The target was a Microbacteriaceae nucleotidyl transferase of the AbiEii/AbiGii toxin family.

Target sequence: MQWDLTQLALTALRDHAFALAGSGAIREHGFMNRPTQDVDLFTNDPDPESFESAVDGLVLEMEITGLSVENVRRAPRFAQLRITTTTGHSVDMDLAVDWRQQDPVALAVGPVLSVEDAVGNKVSALYSRAEARDYLDVDAIRLSGRFTDAQLLSAVAERDAGFDSPTFAGQLEQVIRIRPDRVERYGVSAEQLEAIGQRFVLWAAEIRS

Starting minibinder: MKEILEKVKEKLESEPPDFDELMEYIKKYVPNFEEKLFFNIQRGYFRSPNYPELAVKQIARIIKKLQ

All structures and effects on binding described here came from computation, not from experiment.

## Mutant 1

Two replacements fell in the binder's third helix: phenylalanine 39 to valine and phenylalanine 46 to tyrosine. Phe39 had rested against the target's Val97, Asp98 and Trp99, and Phe46 against Arg73, Ala75 and Phe78.

Predicted affinity decreased, so the starting design remained the baseline, the best so far. Tyr46 kept its neighbors and added a backbone hydrogen bond to Arg73. The smaller Val39 no longer reached Trp99, a plausible cost.

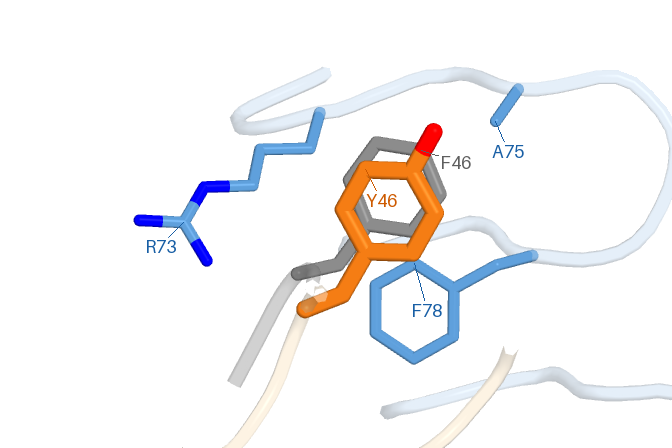
Phenylalanine 46 (gray) to tyrosine (orange), with target residues Arg73, Ala75 and Phe78 (blue). Dashes in these pictures mark polar contacts in a single prediction; some don't hold up in repeat predictions, and the text doesn't count them.

## Mutant 2

This mutant combined arginine 43 to glutamine, phenylalanine 46 to leucine and, in helix 4, arginine 61 to leucine. Besides Phe46's contacts, these positions had supplied Arg43's salt bridge to target Asp98, its packing against Phe42, Phe78 and Ala96, and Arg61's hydrogen bond to Tyr127.

Predicted affinity decreased sharply. The binder could not be placed reliably, leaving individual effects unresolved.

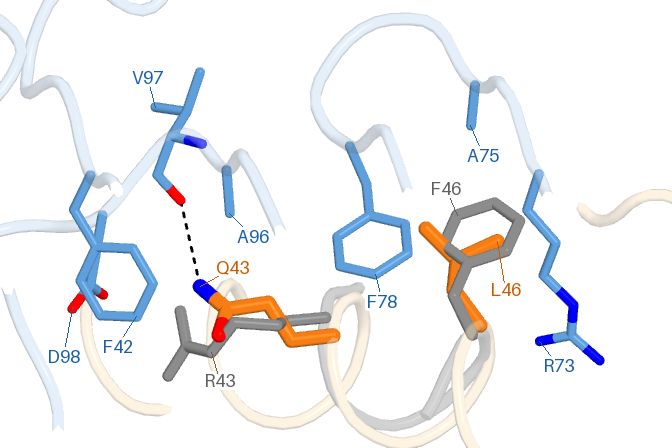
Arginine 43 to glutamine and phenylalanine 46 to leucine, near target Phe42, Phe78 and Asp98.

## Mutant 3

Phenylalanine 46 to valine was paired with leucine 54 to phenylalanine. Phe46 had covered target Arg73, Ala75 and Phe78; Leu54, in helix 4, had only grazed Ser128 and Arg129.

The result was a decrease in predicted affinity. Phe54 met Tyr127 and Ser128, but Val46 retained only Phe78, and other contacts shifted. Valine was probably too short to span the patch.

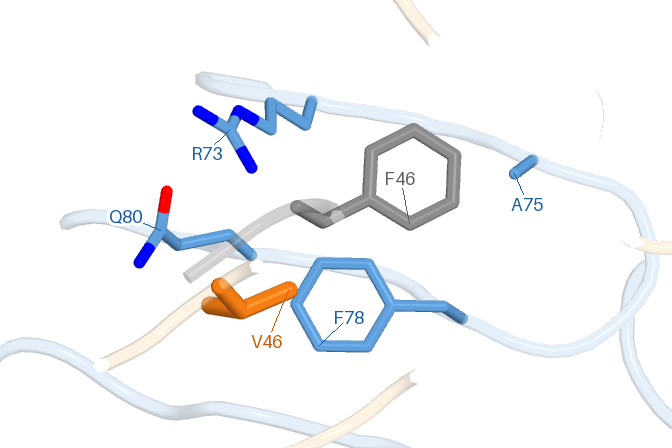
Phenylalanine 46 to valine, beside target Arg73, Ala75 and Phe78.

## Mutant 4

The replacements were aspartate 20 to valine in helix 2, and lysine 36 to histidine and arginine 47 to tyrosine in helix 3. Asp20 had formed a salt bridge with target Arg77, Lys36 with Asp98, and Arg47 with Asp40 and Asp94.

Predicted affinity decreased. Val20 still touched Arg77, His36 touched Trp99, and Tyr47 hydrogen-bonded to Asp40. The original salt bridges vanished, but the binder also shifted and formed others, obscuring the cause.

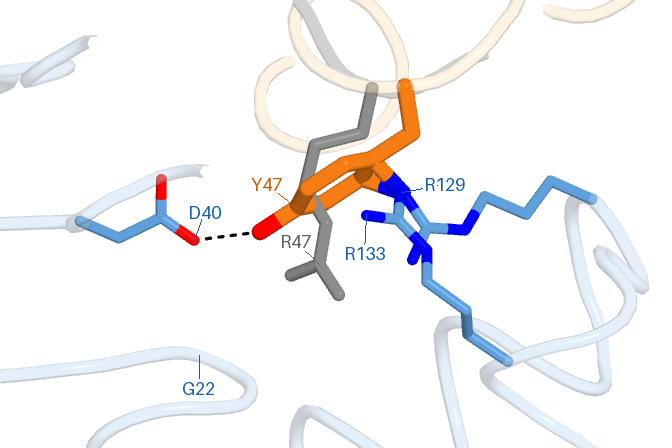
Arginine 47 to tyrosine near target Asp40, Arg129 and Arg133, with the old binder superimposed on the new pose.

## Mutant 5

The sole replacement was glutamine 42 to glutamate, in helix 3. Gln42 had lain against target Arg77.

Predicted affinity increased, and this mutant became the baseline. Glu42 kept the contact and added a salt bridge to Arg77. A negative charge of nearly unchanged shape likely explained the gain, perhaps helped by new hydrogen bonds from binder residues 43 and 46.

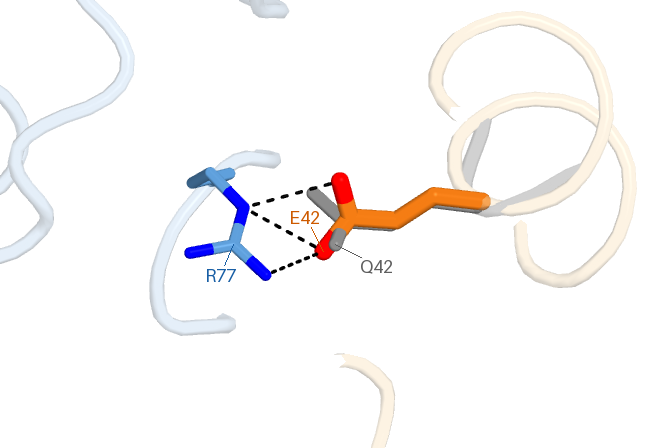
Glutamine 42 to glutamate, beside target Arg77.

## Mutant 6

Helix 3 received lysine 36 to tyrosine, leucine 37 to tyrosine and phenylalanine 46 to aspartate. Lys36 had contacted target Asp98, Trp99, Asn121 and Arg159; Leu37, Asp160; and Phe46, its patch around Phe78.

A large decrease in predicted affinity followed, with no dependable binding geometry. Aspartate may have suited the largely nonpolar patch poorly, although the tyrosines could also have interfered.

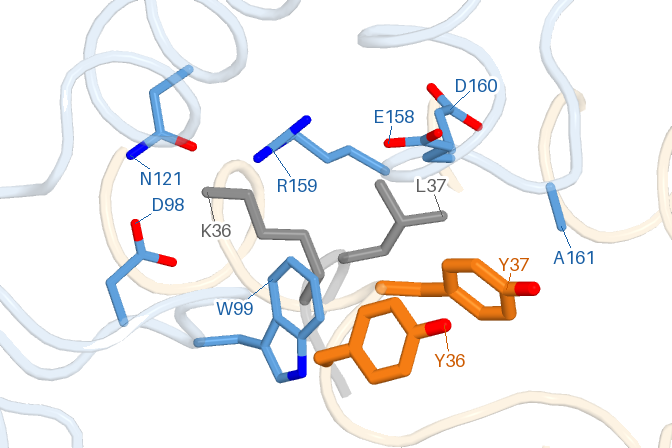
Lysine 36 and leucine 37 to tyrosine near target Trp99, Arg159 and Asp160, overlaid on the baseline pose.

## Mutant 7

Proline 16 to methionine, in a loop, accompanied leucine 37 to aspartate. Pro16 had made no consistent target contact, while Leu37 had touched Asp160.

Predicted affinity increased, and both replacements joined Glu42 in the baseline. Met16 brushed target Arg74, and Asp37 hydrogen-bonded to the backbone of Ala161. That bond may have outweighed repulsion from Asp160 and the loss of Lys36's salt bridge, but neither replacement was tested alone.

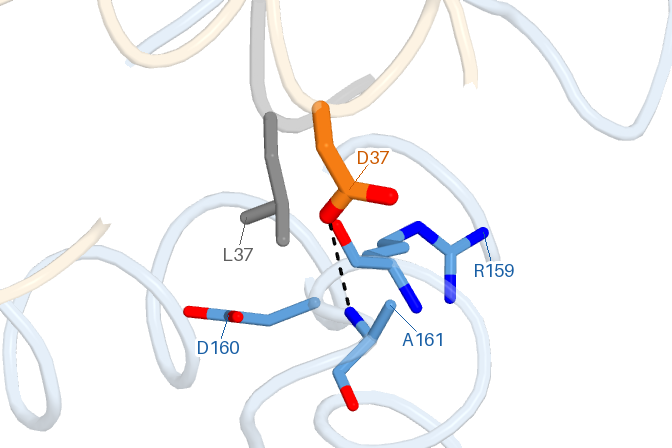
Leucine 37 to aspartate, beside target Arg159, Asp160 and Ala161.

## Mutant 8

Next came aspartate 20 to serine, phenylalanine 39 to glutamate and, in helix 4, glutamine 58 to tryptophan. Asp20 had paired with target Arg77, Phe39 had contacted Pro46, Arg77 and Val97, and Gln58 had skimmed Ser128 and Asp160.

Predicted affinity decreased steeply, and the binder's position became uncertain. Losing both a salt bridge and aromatic packing around Arg77 was one possible explanation.

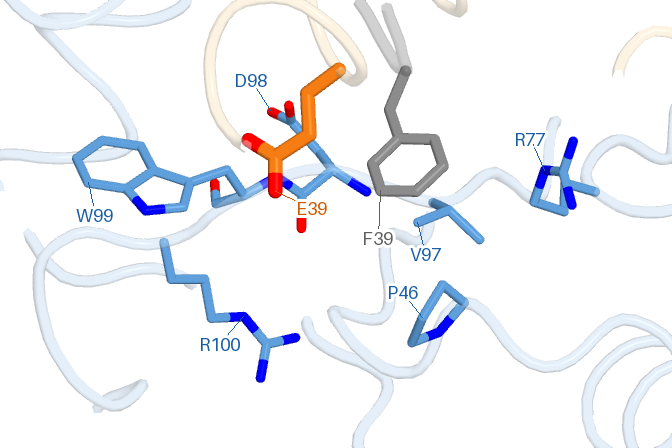
Phenylalanine 39 to glutamate near target Pro46, Arg77 and Val97, overlaid on the baseline pose.

## Mutant 9

Phenylalanine 19 to isoleucine, in helix 2, was combined with phenylalanine 46 to leucine. Phe19 had lightly touched target Arg77; Phe46 had covered Arg73, Ala75 and Phe78.

Here predicted affinity decreased. Ile19 made no lasting contact, and Leu46 lost its packing against Arg73 while keeping the backbone hydrogen bond. Leucine seemed to cover less than a ring, though Ile19 may have contributed.

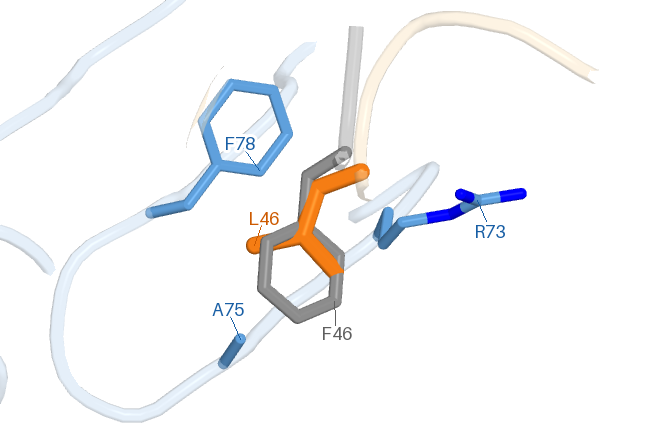
Phenylalanine 46 to leucine, beside target Arg73, Ala75 and Phe78.

## Mutant 10

Helix 4 received arginine 61 to asparagine, isoleucine 62 to tyrosine and lysine 65 to threonine. The old residues had lain along the target's Ala161–Gly162 loop, with Lys65 hydrogen-bonded to the backbone of Phe163.

Predicted affinity decreased greatly. Asn61 and Tyr62 disengaged, Thr65 only grazed the loop, and Asp20's salt bridge disappeared. Together the replacements apparently loosened this edge of the interface.

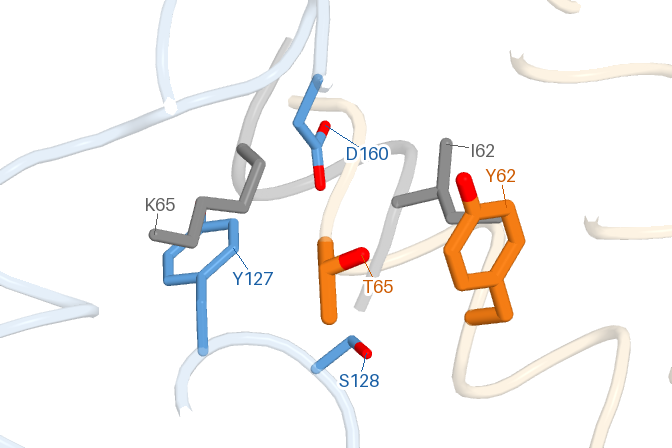
Lysine 65 to threonine and isoleucine 62 to tyrosine, with target Tyr127, Ser128 and Asp160 and the old binder superimposed on the new pose.

## Mutant 11

Phenylalanine 46 to tyrosine was now tested alone, at the position facing target Arg73, Ala75 and Phe78.

Predicted affinity was essentially unchanged, and the baseline kept phenylalanine. Tyr46 made the same contacts, suggesting that the ring mattered and the hydroxyl added little. This also implicated Val39 in mutant 1, albeit on a different baseline.

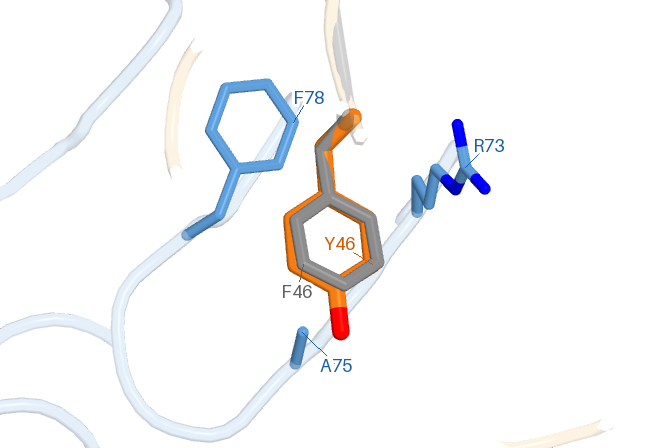
Phenylalanine 46 to tyrosine, beside target Arg73, Ala75 and Phe78.

## Mutant 12

Glutamate 42 to glutamine came with leucine 54 to histidine. Glu42 had formed a salt bridge with target Arg77, and Leu54 had brushed Ser128.

The decrease in predicted affinity was large. Gln42 scarcely reached Arg77, His54 found no steady partner, and Asp37 lost packing. This agreed with mutant 5 on the value of the charge, although His54 could have shared responsibility.

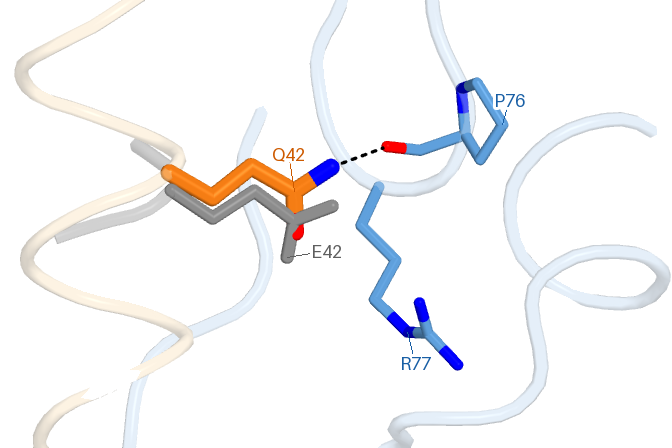
Glutamate 42 to glutamine, beside target Pro76 and Arg77.

## Mutant 13

This mutant carried glycine 44 to asparagine, arginine 47 to methionine and glutamine 58 to asparagine. Gly44, in helix 3, had lacked a partner, and Gln58 had skimmed target Ser128 and Asp160. Arg47 had bridged to Asp40 and Asp94 and touched Phe78, but sat near the like-charged Arg129 and Arg133.

Predicted affinity increased, and all three entered the baseline. Met47 nestled against target Phe42, Phe78 and Asp94. Asn44 hydrogen-bonded to Arg129, Asn58 to the backbone of Ser128, and the binder's Ser48 to Glu131. Removing positive charge may have let the binder settle against Arg129, though the credit could not be divided.

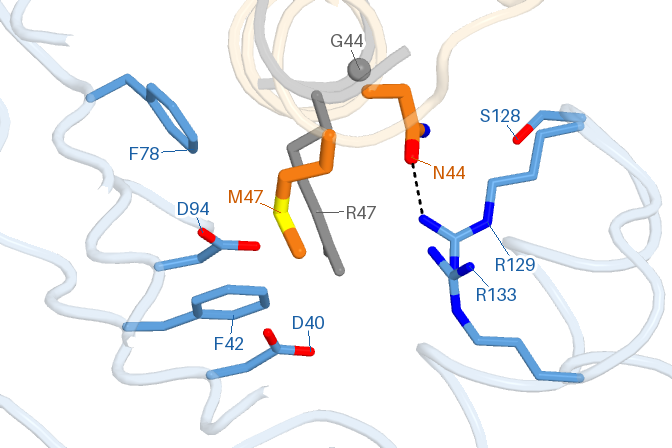
Arginine 47 to methionine and glycine 44 to asparagine, near target Phe42, Phe78, Asp94 and Arg129.

## Mutant 14

Phenylalanine 39 to arginine was joined by phenylalanine 46 to arginine. The first ring had touched target Pro46, Arg77 and Val97, the second Arg73, Ala75 and Phe78.

Predicted affinity decreased. Arg39 retained only the like-charged Arg77, Arg46 lost packing against Arg73, and Asn44's hydrogen bond disappeared. Positive side chains were probably poor substitutes for rings beside the target's arginines.

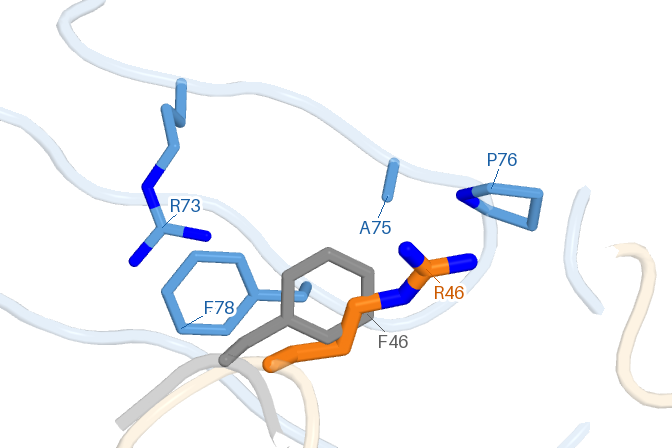
Phenylalanine 46 to arginine, beside target Arg73, Ala75 and Phe78.

## Mutant 15

Serine 48 to alanine altered the loop after helix 3, where Ser48 had hydrogen-bonded to target Glu131.

Predicted affinity decreased drastically, and no reliable placement emerged. Alanine lacks the hydroxyl needed for that bond, which may also have steadied the binder's loop.

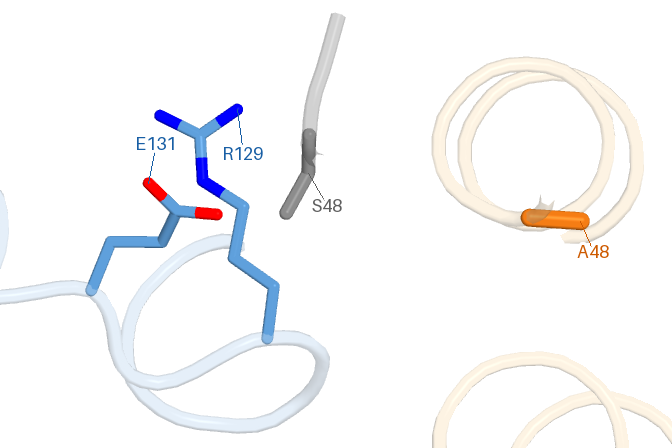
Serine 48 to alanine near target Arg129 and Glu131, overlaid on the baseline pose.

## The resulting design

Mutant 13 was best overall, with a confidently modelled interface and predicted affinity far above the starting design's. It carried Met16, Asp37, Glu42, Asn44, Met47 and Asn58.

Final sequence: MKEILEKVKEKLESEMPDFDELMEYIKKYVPNFEEKDFFNIERNYFMSPNYPELAVKNIARIIKKLQ

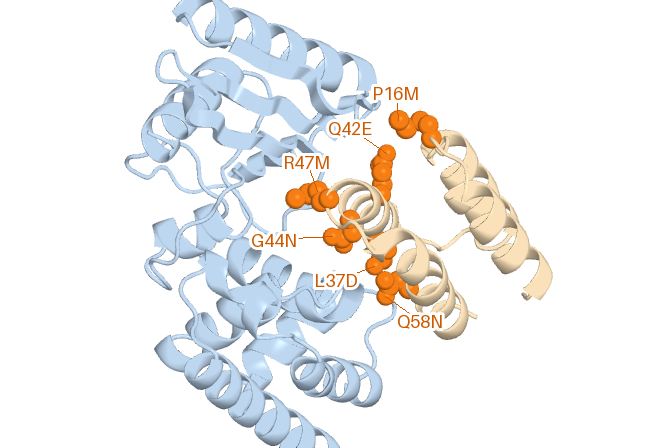
The final complex, with the target pale blue, the binder pale orange and replaced side chains as orange spheres.

The predictions favored aromatic rings at binder positions 39 and 46, against target Val97 and Phe78, and acidic residues at 20 and 42, facing Arg77. They also favored Arg43 paired with Asp98, and neutral methionine at 47 beside target Phe42 and Phe78. Small polar residues at 37, 44, 48 and 58 supplied hydrogen bonds, while Arg61, Ile62 and Lys65 held the edge around Gly162.

The clearest single-replacement evidence supported Glu42 and Ser48; most other preferences rested on combined changes. The predictions argued against smaller or charged replacements for the two rings, removing negative charge near Arg77, losing the hydroxyl at 48, and replacing positions 61, 62 and 65 together.